# Nanobody variants against a regulator of ribonuclease activity B domain

The target is a regulator of ribonuclease activity B domain-containing protein from Gammaproteobacteria.

Target sequence: MNRDLALFPQDNVGDALWQMMIDGDDLNQAREIEFSVIFPNEEAALKFGQLLLENNQKLSFCPYEGNDDFPWEITAYPFVGASYENISSYQNLLISSAEPLGGQYDGFYCAAV

Starting nanobody, numbered sequentially along the chain: QWQLVESGGGLVQAGGSLRLSCTASGFKRRPRGAAWYRQTAGNEREWVAFIRHDGLIYYAKSVKGRFTISRDNAKNTVYLQMNSLKPEDTAVYYCATSEKLWNPGLMDHWGQGTPVTVSS

Here is the predicted structure of the unmutated complex.
Amino acid sequence: MNRDLALFPQDNVGDALWQMMIDGDDLNQAREIEFSVIFPNEEAALKFGQLLLENNQKLSFCPYEGNDDFPWEITAYPFVGASYENISSYQNLLISSAEPLGGQYDGFYCAAV
Amino acid sequence: QWQLVESGGGLVQAGGSLRLSCTASGFKRRPRGAAWYRQTAGNEREWVAFIRHDGLIYYAKSVKGRFTISRDNAKNTVYLQMNSLKPEDTAVYYCATSEKLWNPGLMDHWGQGTPVTVSS
Repeated sequence: MNRDLALFPQDNVGDALWQMMIDGDDLNQAREIEFSVIFPNEEAALKFGQLLLENNQKLSFCPYEGNDDFPWEITAYPFVGASYENISSYQNLLISSAEPLGGQYDGFYCAAV
Repeated sequence: QWQLVESGGGLVQAGGSLRLSCTASGFKRRPRGAAWYRQTAGNEREWVAFIRHDGLIYYAKSVKGRFTISRDNAKNTVYLQMNSLKPEDTAVYYCATSEKLWNPGLMDHWGQGTPVTVSS
């Protein structure tokens, strides 16, 4: 099975999607994809959460124990196909939206369907 | 700096069991996930099992039902219980961790590997 580098570039997103595809996932099927952003204080996290809610984006808000400097986590759950473009563009949107608030993008997880 | 040390590999007869351990030290952040991989000579590393920081667990199809990944956060240790071993499971087994929320295949830190040989 040959990896199409146009669909699966050799970076974090492309590698994850390629592994899912060779494991038999149908990447075209929409699913909730989990995107994590962590914040140094509660107020910043709540402001970011409000931005997401204003855009009708499902989210969760909770304490995060994995990084003492960033103890607050917002997770966004867009319902989209698992394409490289969808994931990388949403990742970039979250990065640009979080950085002015002192937030740090902390990765994504795409469950198989 | 993260250091991962695997142990528990060895020679075992087909149908037998081994328990691999991977102990992490020197980390500044709790890992988002931990995984086991394996590699046979001349091949790419193959993902085996993954455990997320929130406890969700995933297995490759070739090991599902036979292998169990688990974690002891107090000991900073991830385990792979390998049951019903087959000669095809012969490989060097590596543990790996990630600092960010990632799918399997995107690990930041790797151990040195522990060899497992399953004889017929």

Every structure and outcome here comes from a computed prediction of the interface, not from a measurement.

## 1. Asn103→Trp

Asn103, in the nanobody's CDR3, lies against the target's Ala16, Tyr109 and Cys110 and hydrogen-bonds to the Cys110 backbone. With tryptophan here, the variant is predicted to bind more weakly than the starting design, which remains the incumbent. No reliable docking emerges, so there are no new contacts to read. The indole is probably a poor substitute for a small amide that can reach the target's main chain.

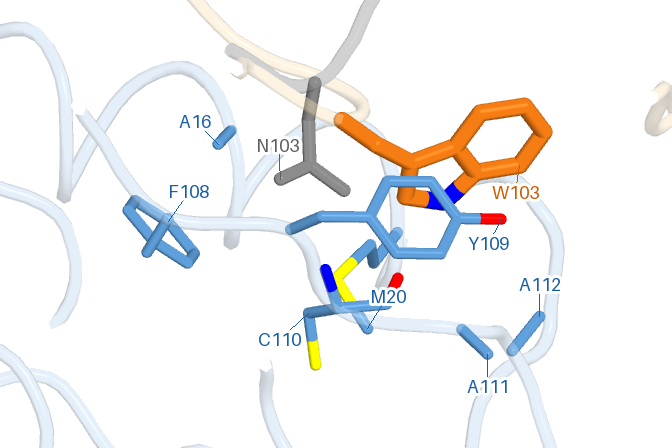
Asn103→Trp, with the old side chain in gray, the new one in orange and target residues, including Ala16, Tyr109 and Cys110, in blue. Throughout, dashed lines are the polar contacts of just the one model drawn; the text counts only contacts that most of the models share.

## 2. Asn103→Phe

Phenylalanine replaces the same asparagine, the partner of the target's Cys110 backbone. Predicted binding is again weaker, and the incumbent stays. The nanobody's placement is uncertain, but a phenyl ring has no polar group to supply that hydrogen bond, which may account for the loss.

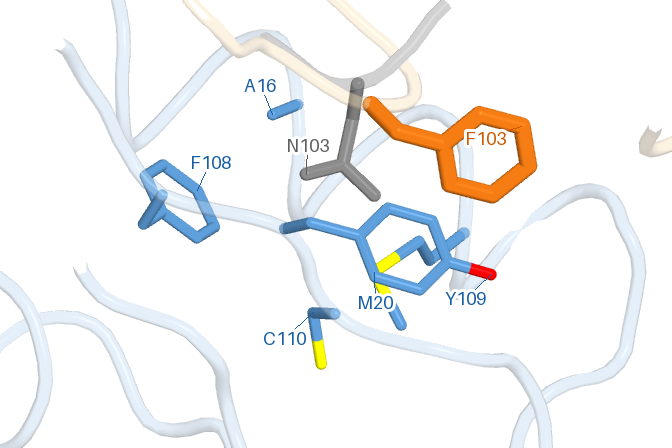
Asn103→Phe beside the target's Ala16, Met20, Tyr109 and Cys110.

## 3. Asn103→Gly

Glycine removes the side chain that meets the target's Ala16, Tyr109 and Cys110. This variant is also predicted to bind more weakly and is dropped. It has no well-defined binding mode. Since shrinking the residue hurts as well as enlarging it, I suspect the site favors asparagine's particular combination of size and hydrogen bonding.

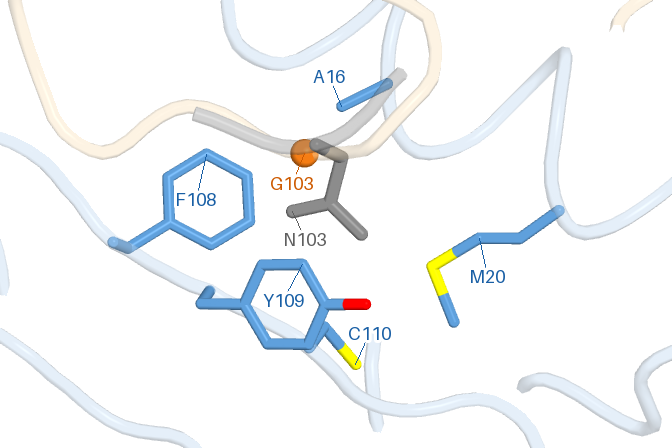
Asn103→Gly, shown with target residues Ala16, Tyr109 and Cys110.

## 4. Trp102→Arg

Next door in CDR3, Trp102 rests on the target's Asn12, Gly107 and Phe108. Replacing it with arginine gives a variant predicted to bind far more tightly, and this becomes the incumbent. Arg102 gives up the ring's packing and hydrogen-bonds to Asn12. That bond need not be the cause: the gain may come mostly from removing a bulky hydrophobic group from a partly polar spot.

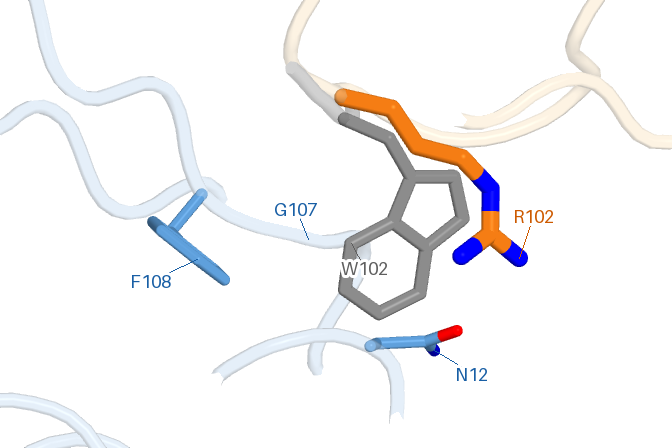
Trp102→Arg near the target's Asn12, Gly107 and Phe108.

## 5. Arg32→Trp

Arg32 in CDR1 forms salt bridges with the target's Glu73 and Asp106, hydrogen-bonds to Ser36 and Tyr64, and leans against Tyr64. Tryptophan in its place makes predicted binding much weaker, so the arginine is kept. The model cannot position this variant with confidence. A rigid, neutral ring presumably leaves the target's carboxylates without their positive partner.

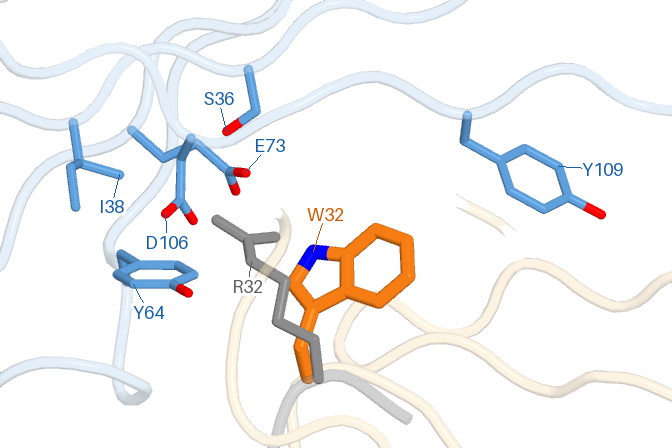
Arg32→Trp among target residues Ser36, Tyr64, Glu73 and Asp106.

## 6. Leu101→Gly

The side chain of CDR3's Leu101 covers the target's Glu34, Ser36, Gly107, Phe108 and Tyr109, while its backbone hydrogen-bonds to the backbone of Asp106 and Phe108 in a target strand. The glycine variant is predicted to bind far more weakly and is set aside. No trustworthy complex results. Glycine can make the same main-chain bonds in principle, but it removes the packing and probably loosens the loop that presents them.

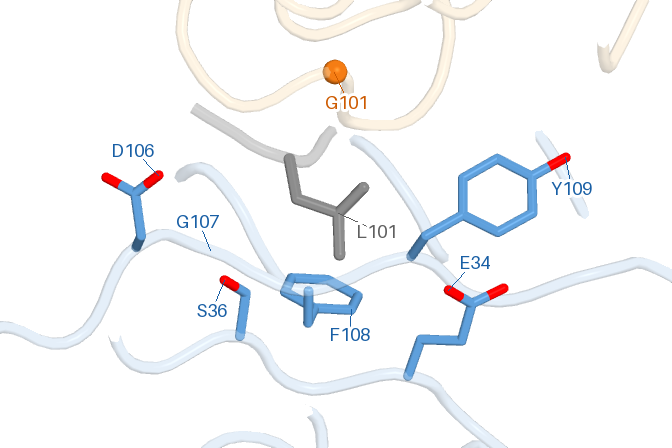
Leu101→Gly, superimposed on the incumbent's pose, with the target's Glu34, Ser36 and Asp106 through Tyr109.

## 7. Arg52→His

In CDR2, Arg52 forms a salt bridge with the target's Glu34 and lies against Tyr109. With histidine there, predicted binding is far weaker, and the incumbent holds. The docking is too uncertain to interpret. Histidine is shorter and mostly uncharged at neutral pH, so it is unlikely to sustain the pairing with Glu34.

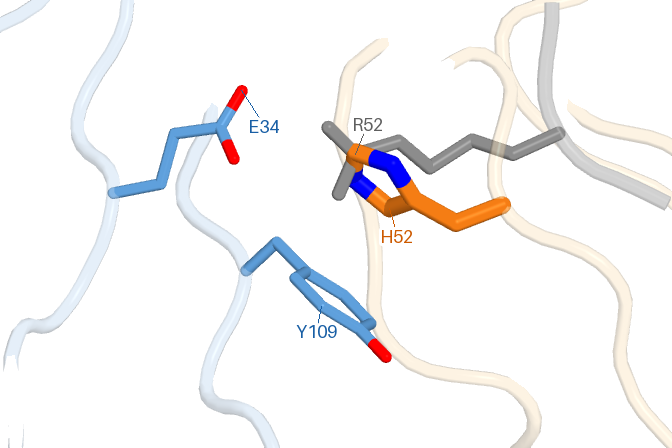
Arg52→His next to the target's Glu34 and Tyr109.

## 8. Leu101→Ala

Alanine leaves only a methyl group where Leu101 spans the target's strands around Ser36 and Gly107. The variant is predicted to bind much more weakly, and leucine stays. Once more the model finds no convincing arrangement. Alanine lacks glycine's unusual flexibility, so the common factor appears to be loss of the leucine's packing surface.

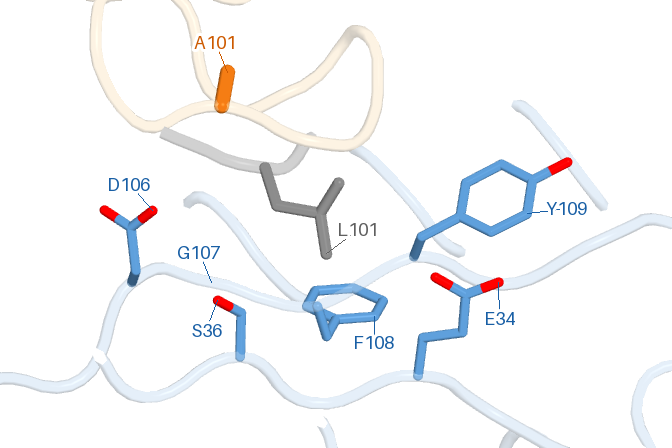
Leu101→Ala with target residues Glu34, Ser36, Gly107, Phe108 and Tyr109.

## 9. Tyr58→Trp

Tyr58 in CDR2 both packs against and hydrogen-bonds to the target's Tyr109. Exchanging it for tryptophan leaves predicted binding about the same, and the replacement is not carried forward. Trp58 makes the same kinds of contact with Tyr109, while the nanobody's Leu106 loses touch with the target's Asn12. One large polar aromatic seems to stand in for the other.

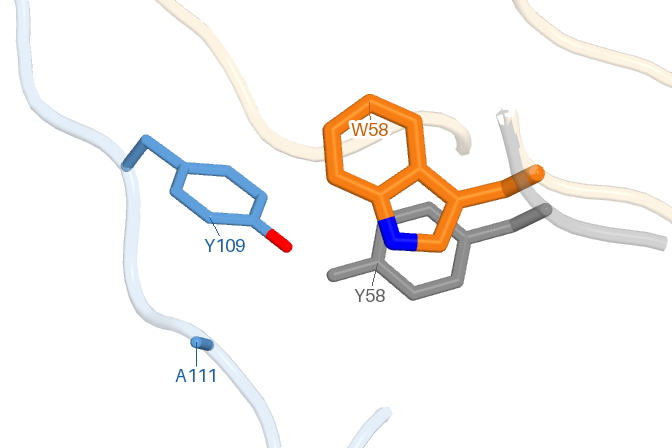
Tyr58→Trp alongside the target's Tyr109 and Ala111.

## 10. Tyr58→Val

Small, branched valine now replaces the ring that meets the target's Tyr109. This variant is predicted to bind far more tightly and takes over as incumbent.

Val58 only grazes Tyr109, but the interface shifts elsewhere. The nanobody's framework residue Trp47 now lies against the target's Gln19 and hydrogen-bonds to Asp23, and Arg29 in CDR1 reaches the target's Gly66. The nanobody also loses the backbone bond from Arg30 to Gly66 and the bond from Arg102 to Asn12. My reading is that removing a large ring lets the framework settle against the target's helix.

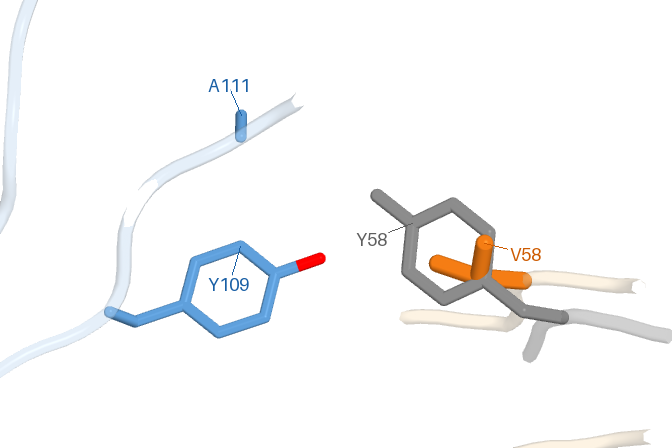
Tyr58→Val with target residues Tyr109 and Ala111.

## 11. Arg32→Trp

The tryptophan replacement returns with Val58 in place, where the nanobody's Arg32 still engages the target's Ser36, Tyr64, Glu73 and Asp106. Binding is again predicted to be far weaker, leaving the incumbent unchanged. No dependable pose is found, which suggests that the added framework contacts cannot compensate for losing this charged network.

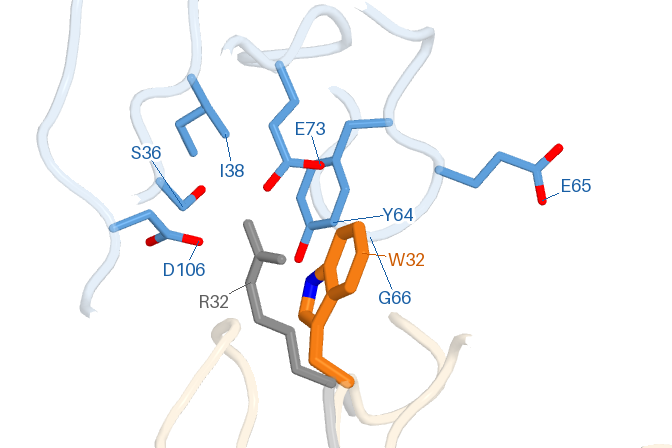
Arg32→Trp, overlaid on the incumbent's pose, with the target's Ser36, Tyr64, Glu73 and Asp106.

## 12. Arg32→Lys

Lysine puts an amine in place of the guanidinium that links the target's Glu73, Asp106, Ser36 and Tyr64. The prediction is for much weaker binding, so Arg32 remains. Lys32 keeps the Glu73 salt bridge and the packing against Tyr64, but loses the Asp106 bridge and the hydrogen bonds to Ser36 and Tyr64. The nanobody's Trp47 also slips off the target's Gln19. In this background, positive charge seems insufficient without the fuller network.

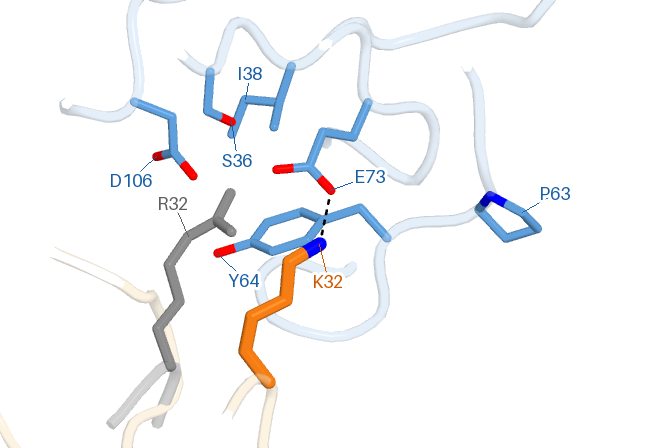
Arg32→Lys surrounded by the target's Ser36, Tyr64, Glu73 and Asp106.

## 13. Glu99→Trp

Glu99 in CDR3 has only glancing contact with the target's Tyr64 and Asp106. A tryptophan here is predicted to bind about as tightly as the incumbent and is not adopted. Trp99 is similarly peripheral, so its large ring apparently finds little to engage.

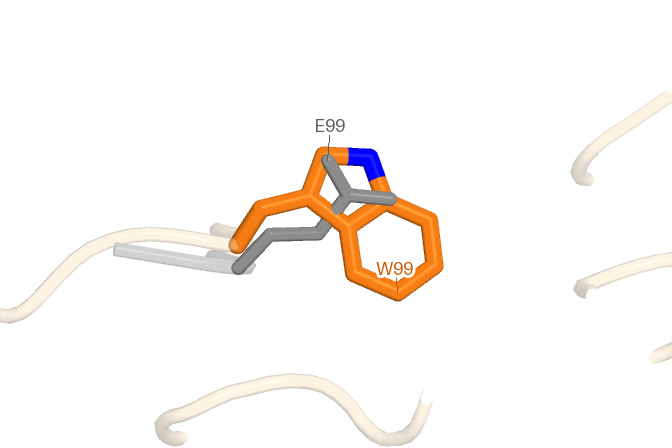
Glu99→Trp, with no target residue near enough to be drawn.

## 14. Arg102→Val

In the incumbent, Arg102 merely brushes the target's Asn12, Phe108 and Tyr109. Valine makes no appreciable difference to predicted binding, and arginine is retained. Val102 skims Phe108 and Tyr109. The nanobody's Arg30 regains its backbone bond to the target's Gly66, while its Arg29 and Leu106 lose their packing against Gly66 and Asn12, respectively. A positive charge at position 102 thus looks dispensable.

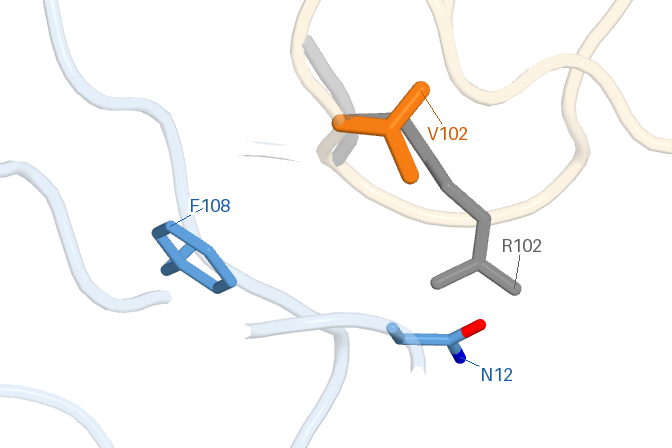
Arg102→Val near target residues Asn12 and Phe108.

## 15. Arg102→Leu

Leucine takes the place of the same arginine, at the fringe of the target's Asn12, Phe108 and Tyr109. This variant is predicted to bind far more weakly and is discarded. Leu102 touches Phe108 and Tyr109 only lightly, as valine does, so the contacts do not explain the difference. Taken with tryptophan, it may indicate that larger hydrophobic side chains suit this position poorly.

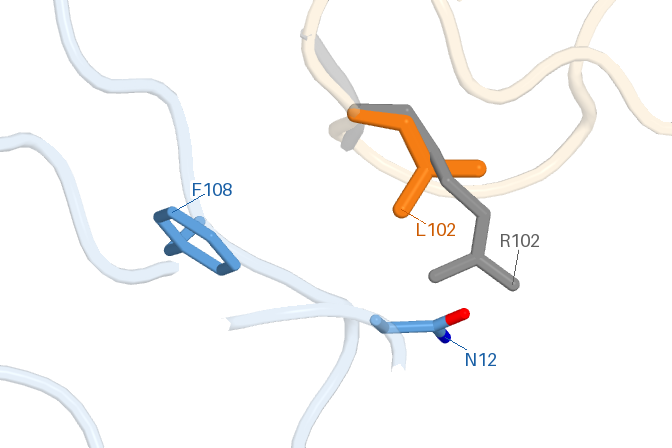
Arg102→Leu, shown with the target's Asn12 and Phe108.

## 16. Arg32→Tyr

Tyrosine brings a ring and a hydroxyl to the site where Arg32 pairs with the target's Glu73 and Asp106 and contacts Ser36 and Tyr64. Predicted binding weakens sharply, and the incumbent stands. The complex cannot be modelled reliably. As with tryptophan, a neutral aromatic is probably unable to satisfy this acidic patch.

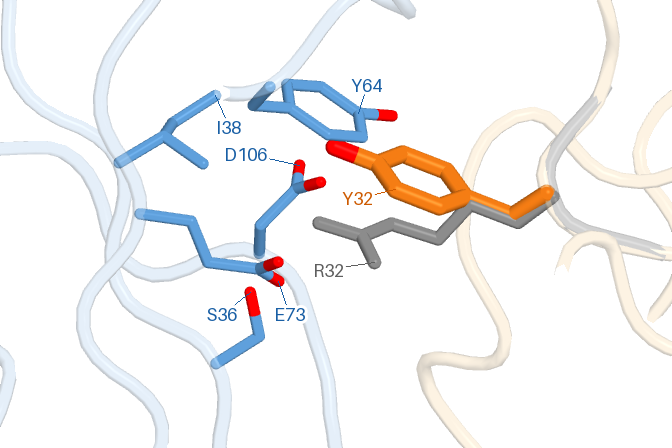
Arg32→Tyr, placed onto the incumbent's pose, with target residues Ser36, Tyr64, Glu73 and Asp106.

## 17. Glu99→Leu

Leucine replaces the glutamate at the margin of the target's Tyr64 and Asp106. The variant is predicted to bind more tightly and becomes the incumbent.

Leu99 itself still hardly meets the target. The nanobody's Arg30 gains packing and a backbone hydrogen bond with the target's Gly66, while Arg29 leaves that residue. In CDR3, Asn103 and Leu106 lose their packing against the target's Ala16 and Asn12, respectively. Removing a negative charge near Asp106 might help, but tryptophan does that without benefit, so an indirect effect of leucine's shape on the loops is also plausible.

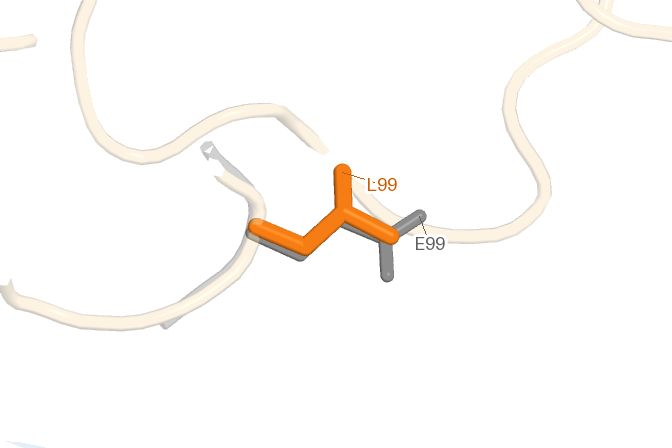
Glu99→Leu, with no target residue within drawing distance.

## 18. Leu106→Ile

The nanobody's Leu106, in CDR3, sits against Asp15 and Ala16 on a target helix. Predicted binding is essentially unchanged with isoleucine, so leucine stays. Ile106 covers the same residues, although the nanobody's Arg32 loses its hydrogen bond to the target's Tyr64. This helical surface seems to accept either branching pattern.

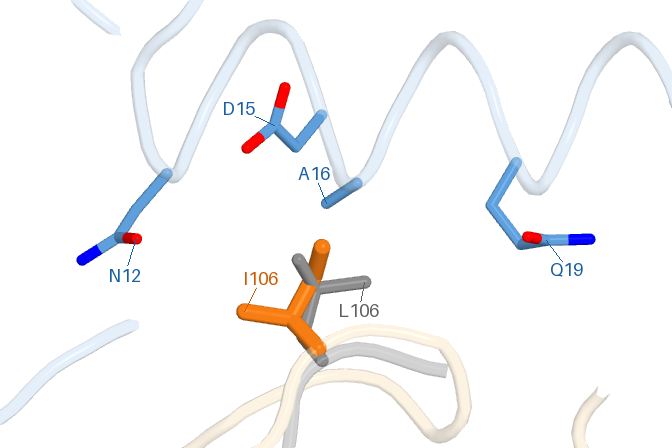
Leu106→Ile beside the target's Asn12, Asp15, Ala16 and Gln19.

## 19. Arg32→Lys

With Leu99 present, lysine again replaces the arginine that contacts the target's Ser36, Tyr64, Glu73 and Asp106. This time predicted binding is about level with the incumbent, which keeps its place.

Lys32 now bridges to both Glu73 and Asp106, hydrogen-bonds to Ser36 and lies against Tyr64. That tyrosine also gains packing from the nanobody's Arg29 and a hydrogen bond from the Arg30 backbone. The contrast with variant 12 suggests that lysine serves only when its surroundings let it rebuild most of the arginine's network.

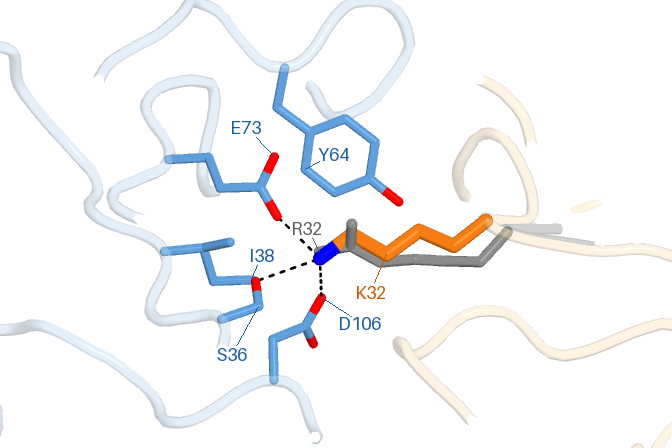
Arg32→Lys with the target's Ser36, Ile38, Tyr64, Glu73 and Asp106.

## The final design and what the predictions favor

The best design of the series carries Tyr58→Val + Glu99→Leu + Trp102→Arg and is predicted to bind far more tightly than the starting nanobody.

Final sequence: QWQLVESGGGLVQAGGSLRLSCTASGFKRRPRGAAWYRQTAGNEREWVAFIRHDGLIVYAKSVKGRFTISRDNAKNTVYLQMNSLKPEDTAVYYCATSLKLRNPGLMDHWGQGTPVTVSS

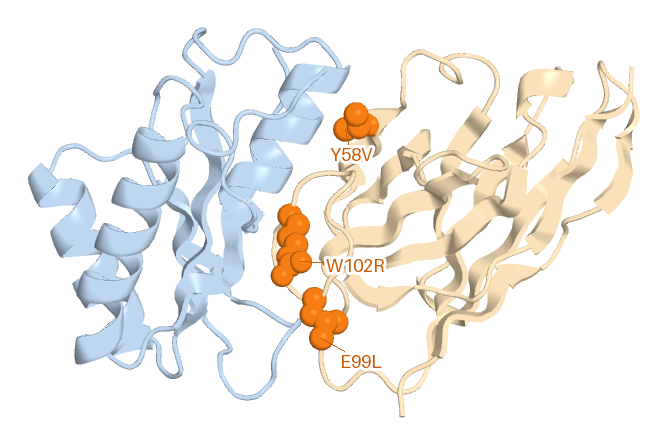
The whole final complex, with the target in pale blue, the nanobody in pale orange and the side chains that differ from the start as orange spheres.

The predictions favor a binder that pairs CDR3 with the target strand around Asp106 to Tyr109 and meets the nearby acidic residues with long, positive side chains. On the nanobody, that means leucine at 101 for packing alongside its backbone bonds, asparagine at 103 for the target's Cys110 backbone, and arginine at 52 for Glu34. Position 32 needs a cation that reaches the target's Glu73 and Asp106 together, which arginine does more consistently than lysine.

Around this core, the predictions prefer a compact valine at nanobody position 58, which comes with Trp47 contacting the target's helix, and leucine at 99. Arginine or valine serves at 102, and leucine or isoleucine at 106. They disfavor aromatics at 32 and 103, glycine at 103, a shortened side chain at 101, histidine at 52, and tryptophan or leucine at 102. At 58 and 102, they favor giving up a large ring even though it makes direct contact with the target.